Mutating an antibody Fv against an Lrp/AsnC family transcriptional regulator

Target, the Paracoccaceae regulator or possibly one domain of it: MQKLEAAGVIDRRVAIVPPERIGLGLTVFVEIVAADHSQDWRDAFAALVAEYREIVEVHRMAGEVDYLLKVVVEDTAAYDSFYLDFTRRLPCRNVTSKFSMERIKATTALPIDTTEP

Starting Fv: VH: EVQLQESGPSLVKPSQTLSLTCSVTGDSITDDVWSWIRKFPGNKLEYMGYIQFRGETNYHPSLKSRISITRDTSKNQYYLQLNSVTTEDTATYYCARLRYDYWGQGTSVTVSS VL: DIVLTQSPATLSVTPGDSVSLSCRASQSVLSFLHWYQQKSHESPRLLIKYASESASGIPSRFSGSGSGTDFTLSINSVETEDFGMYFCQQTARINPTFGGGTKLEIK

Computed backbone of the complex, before any changes:
């Protein structure tokens, strides 16, 4: 592992912990349609997402949804607080909350071929 | 209650490195985003940079070549290093949580021969 | 960088007066504009966040308004403890900036 890190093959090491084991029992995928496509809006969005530790992933999407957030919180009350705070601070044309009911598969292992040719 | 306290030298010679410590109590430094701000003579406030949840940093471009912000999670402290200081770096230095709802009391630093 | 221009630079008032402090941004900051008070020998104290939301424990005589580029901090019936410096700050960019401040002083 140390040689792979020194060569830049491994970016970092983390422990994989189920969120519910540490009091984070709810995952919500949040779809955002931006209020406009101005640089001002994009800059505000970038600054705002940096303020929330609950937001663990942010993806810019192709299609009618502009951004997808992965939000991890304790419960629905915590999500509601996050949602109200976030949507008050950043104007969005639409925000759709999609609650994860069951985590069927989650892995950080990349599908790479480790067998020698 | 979150509390922040700056510590470090009050006098630094030009061309040397300014090193400051922020001690945080009442919150874990891995749970929030922690910044350094300075106030120049004449009451001008300047954001310098921050360190966030997983140790990533953001630095103001004007300082990027000579600033470093690091942390020690076991001591619940984060640090400012500013290289190659000049008299223009004379200021009161503050640590603050990124939302700026909690500030340290500030430490006055003079850069002088 | 977004420049925040505060006016007036100094405002001399008698306790009991009502005042308004201006902050103008060089580009839109939406509602990502915050107000701080700093008294002599103290750290900045957050008064208003996100243009109009009062910070915890802030007296109701302080209020904020505005969006985009033009913002106002209002102090209704100034009290003797209110004298000091007032700064606006934008967080609409990854690099926040502060205004030059308004000094509120006794007439």

The site is largely helical. On the target, small and nonpolar A44, A47, L48 and L90 lie among acidic D40, D43 and E51 and basic R12, R53, R88 and R89. Antibody residues are marked heavy or light, and numbering runs sequentially along each chain. All structures and outcomes here come from computation, and no affinity has been measured.

1. Light F32Y + light Y50N changes CDR-L1 and CDR-L2. Light F32 rests against target A44, L48, R89 and L90, while light Y50 lies along R89 and hydrogen-bonds to it and E51. The predicted effect on the target is an impairment, and the starting design stays the running best. The mutant cannot be placed reliably. A hydroxyl in a mostly nonpolar patch or the loss of a ring could be responsible.

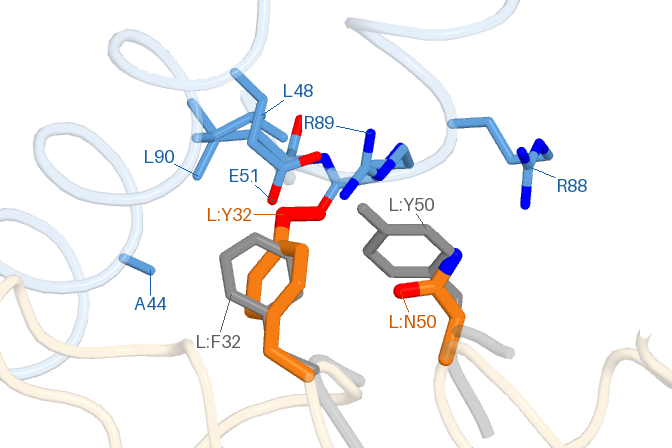
Light F32Y + light Y50N, old side chains in gray and new in orange, with target A44, L48, E51, R88, R89 and L90 in blue. The close-ups each come from a single predicted structure, whose polar contacts are dashed; the text goes by what most predictions agree on, which may be fewer bonds.

2. Heavy R54D reverses a CDR-H2 charge that sits close to target R12. As a variant of the running best, it is a stronger predicted binder and is carried forward. The aspartate makes no lasting contact, and light Y50 loses its hydrogen bond to target R89. The gain probably comes from relieving repulsion between arginines.

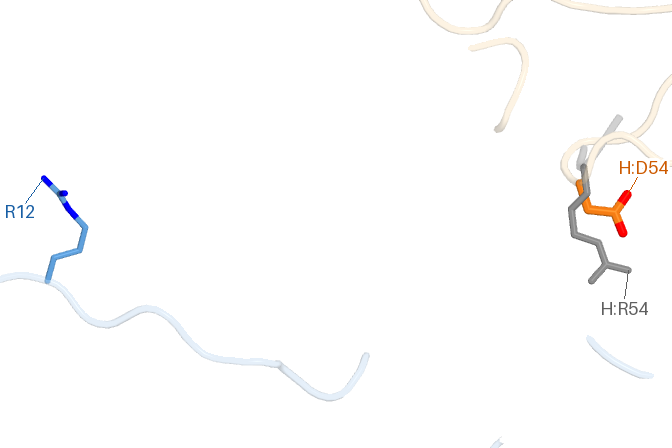
Heavy R54D with target R12.

3. Light T91I replaces a CDR-L3 threonine that grazes target A47 and E51. Against the running best, it likely loses on binding by a wide margin. No dependable pose emerges. A larger, wholly nonpolar side chain may fit poorly beside the glutamate.

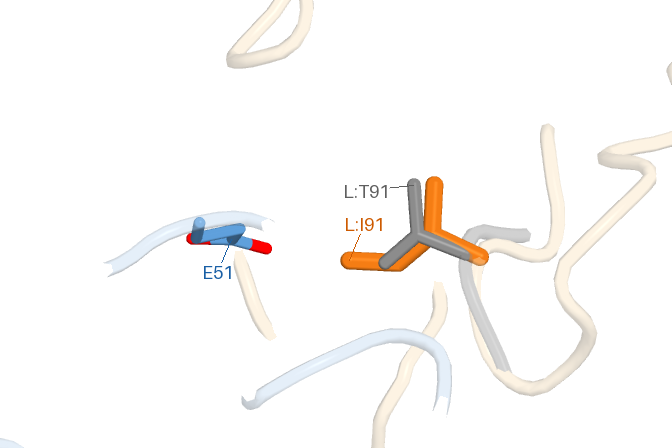
Light T91I with target E51.

4. Light F32Y + light Y50F moves a hydroxyl between rings. Light F32 contacts target A44, L48, R89 and L90, and light Y50 contacts R89 and hydrogen-bonds to E51. The prediction is a large impairment, with no convincing pose. Keeping a ring at light 50 does not rescue the pair. Light F32Y is common to both paired mutants, but is never tested alone, so the blame cannot be assigned.

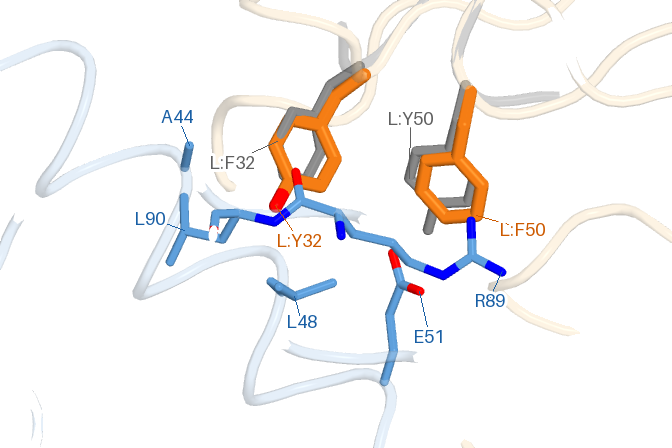
Light F32Y + light Y50F laid onto the earlier design's pose, with target A44, L48, E51, R89 and L90.

5. Light L30M changes a CDR-L1 leucine in slight contact with target A44 and L90. This variant is predicted to bind far more weakly than the running best. Its placement is uncertain. The sparse contacts do not explain so large a loss, though leucine's branched shape may support the loop.

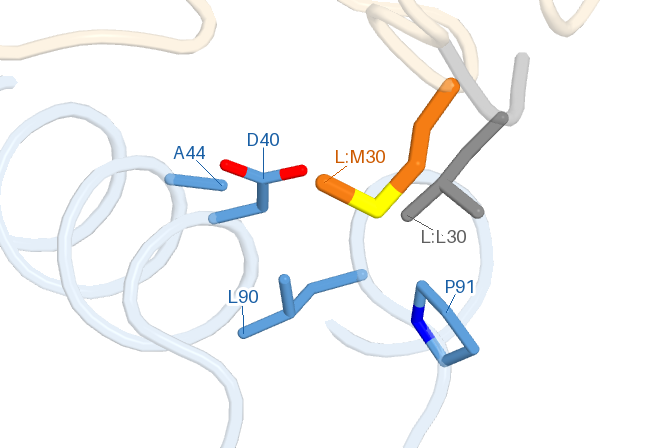
Light L30M with target D40, A44, L90 and P91.

6. Heavy L98R puts a charge in CDR-H3, where leucine leans on target E51. Against the running best, it likely wins on binding, and it is kept. The arginine only brushes target A47 and E51, without a salt bridge. A positive charge may simply suit the glutamate's surroundings better than a hydrocarbon does.

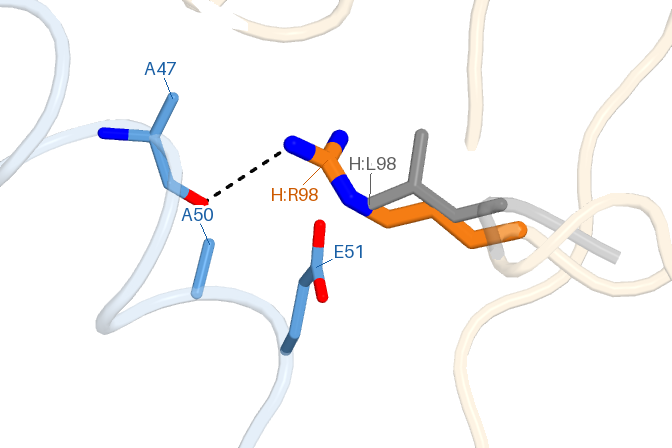
Heavy L98R with target A47, A50 and E51.

7. Heavy D31A trims a CDR-H1 aspartate that lies against target R53 and forms a salt bridge with it. On the target this is a probable wash, and the running best is unchanged. Alanine keeps only a faint contact with R53. The bridge seems to add little, as is common when water competes for the charges.

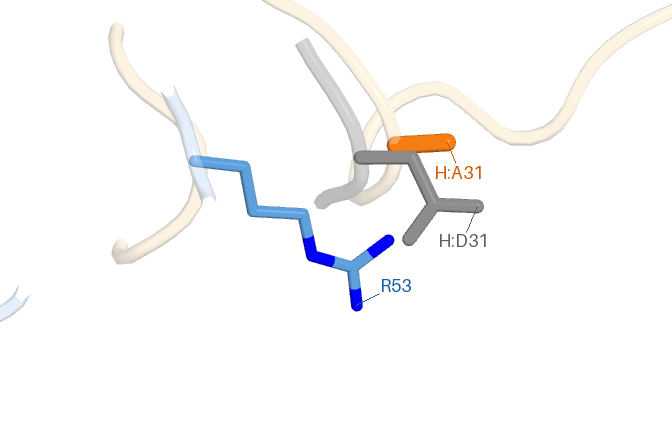
Heavy D31A with target R53.

8. Heavy R99Y replaces the CDR-H3 arginine that hydrogen-bonds to the backbone of target E51. The mutant is a much weaker predicted binder than the running best and has no trustworthy pose. A rigid tyrosine probably cannot reproduce the reach and hydrogen-bonding geometry of arginine.

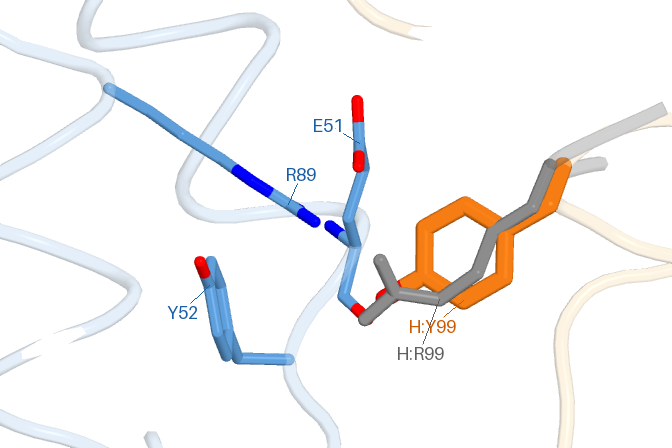
Heavy R99Y with target E51, Y52 and R89.

9. Heavy F53V shrinks the CDR-H2 ring that sits against target Y52 and R53. Against the running best, it likely loses on binding. Valine holds no consistent contact, so it is probably too short to cover the surface that phenylalanine reaches.

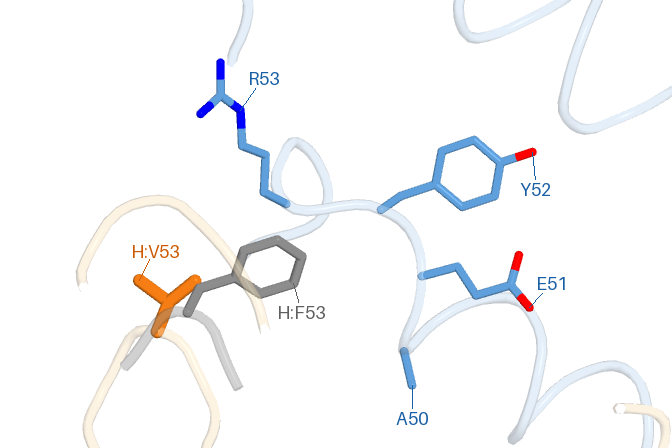
Heavy F53V with target A50, E51, Y52 and R53.

10. Light R93T removes a CDR-L3 arginine that rests on target D43 and forms salt bridges with D40 and D43. The computed result is about a wash, and the mutation is not kept. Threonine just reaches target D43 and A47, and light Y50 loses its hydrogen bond to E51. These interactions apparently contribute little net binding.

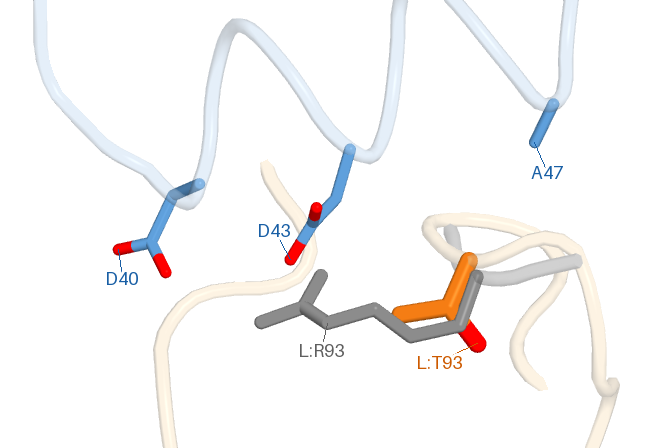
Light R93T with target D40, D43 and A47.

11. Light E53Y replaces the CDR-L2 glutamate that now forms salt bridges with target R88 and R89. As a variant of the running best, it is expected to bind far more weakly. Tyrosine lies against R88. Light S28 gains contact with target D40, light L30 with W41, and light Y50 regains its hydrogen bond to R89. These additions apparently cannot replace a negative charge beside neighboring arginines.

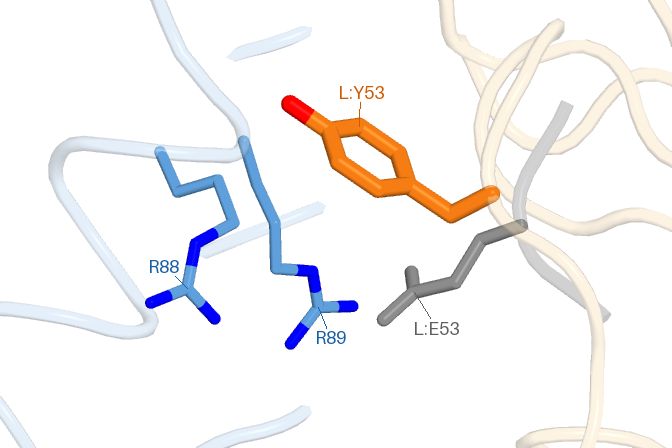
Light E53Y with target R88 and R89.

12. Heavy R98N exchanges the arginine that skims target A47 and E51 for a shorter, neutral residue. Against the running best, it likely loses on binding. Asparagine retains a marginal contact with E51. Since both leucine and asparagine trail arginine, positive charge or length seems to matter more than polarity alone.

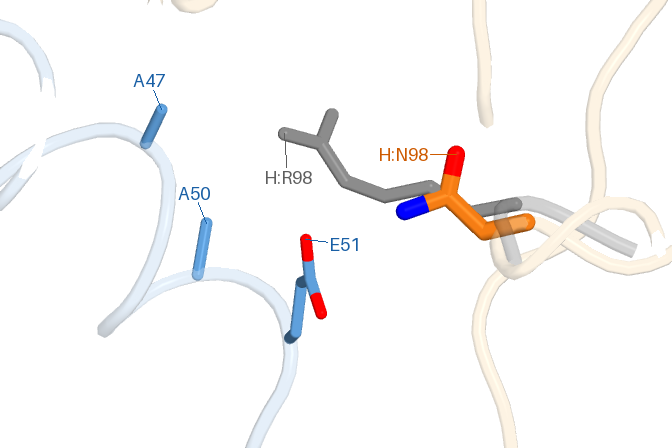
Heavy R98N with target A47, A50 and E51.

13. Light Y50R replaces the tyrosine that lies along target R89 and hydrogen-bonds to E51. A large impairment is probable, and the model finds no reliable pose. Arginine could in principle pair with E51, but it also brings positive charge toward R89. Every replacement tried here fares poorly, which suggests that tyrosine suits this mixed surface, although only this mutant isolates the position.

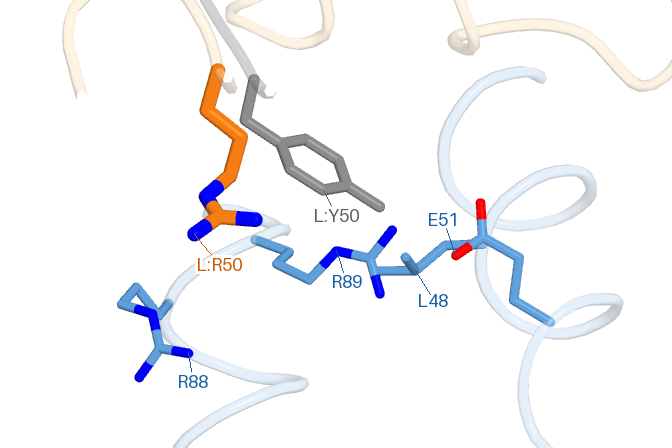
Light Y50R with target L48, E51, R88 and R89.

14. Light I94P changes a CDR-L3 isoleucine at the edge of target A46 and A47. This variant is a weaker predicted binder than the running best. Proline has no stable contact, and light A92 loses its backbone hydrogen bond to the backbone of target A44. Proline's constrained geometry probably reshapes the loop.

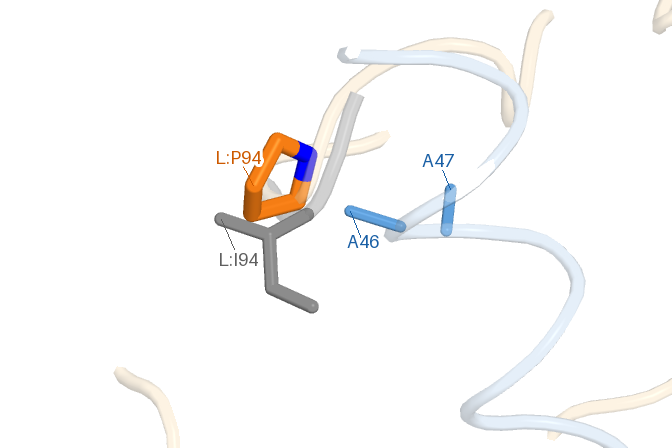
Light I94P with target A46 and A47.

15. Light L30G removes a side chain now in loose contact with target D40, A44 and L90. Against the running best, it likely loses heavily on binding. The pose is unresolved. With methionine also faring badly, leucine's particular shape may hold CDR-L1 in position, though its contacts alone do not show this.

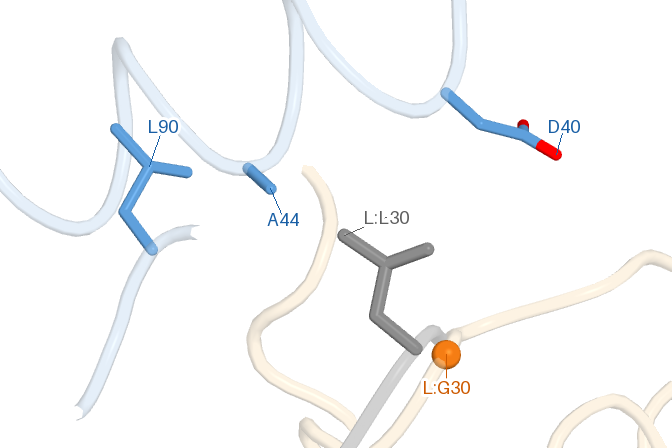
Light L30G with target D40, A44 and L90.

16. Heavy D54Y + light A92G changes both chains. Heavy D54 by now forms a salt bridge with target R12, and light A92 hydrogen-bonds to target A44, backbone to backbone. The pair is a probable improvement and becomes the running best. Tyrosine lightly touches target R53 and V56, while glycine keeps the backbone bond. Light S28 now meets target D40, light L30 settles against W41 and A44, and light Y50 loses its hydrogen bond to E51. Glycine may allow a closer approach, and tyrosine still avoids repelling R12, but neither can be credited separately.

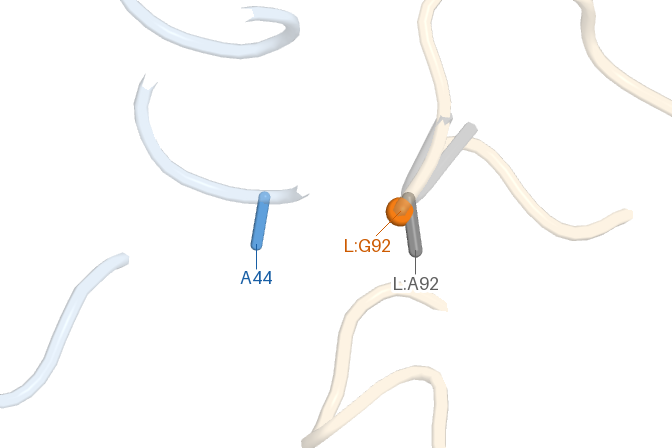
Light A92G with target A44.

The best design overall carries heavy R54Y + heavy L98R + light A92G. It is predicted to bind far better than the start, with moderate confidence in the modelled interface.

Final Fv: VH: EVQLQESGPSLVKPSQTLSLTCSVTGDSITDDVWSWIRKFPGNKLEYMGYIQFYGETNYHPSLKSRISITRDTSKNQYYLQLNSVTTEDTATYYCARRRYDYWGQGTSVTVSS VL: DIVLTQSPATLSVTPGDSVSLSCRASQSVLSFLHWYQQKSHESPRLLIKYASESASGIPSRFSGSGSGTDFTLSINSVETEDFGMYFCQQTGRINPTFGGGTKLEIK

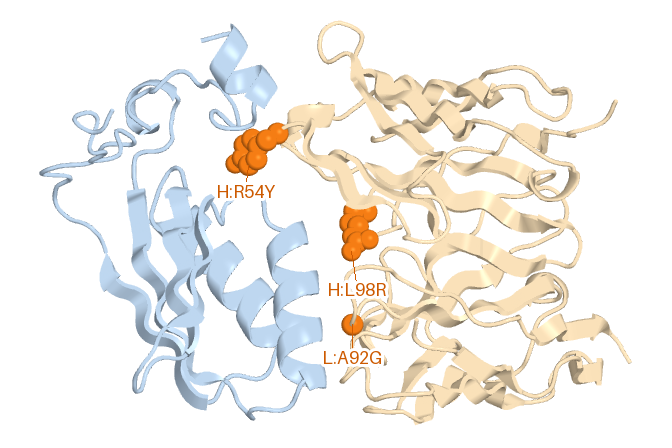
The whole final complex, target in pale blue and binder in pale orange, with side chains that differ from the start as orange spheres.

The predictions favor an acid at light 53 facing target R88 and R89, tyrosine at light 50 beside R89, and an aromatic ring at heavy 53 against target Y52 and R53. Near target E51, they favor arginine at heavy 98 and heavy 99. Around target A44, the favored arrangement has leucine at light 30, phenylalanine at light 32 (changed only in pairs), and a small residue at light 92 that keeps its backbone hydrogen bond. Heavy 54 does better without positive charge near target R12, which pairs with heavy E56 in the final model.

The salt bridges from heavy D31 and light R93 appear individually dispensable. The predictions argue against arginine at light 50, isoleucine at light 91 and proline at light 94, and against assuming that a residue with slight contacts is free to change.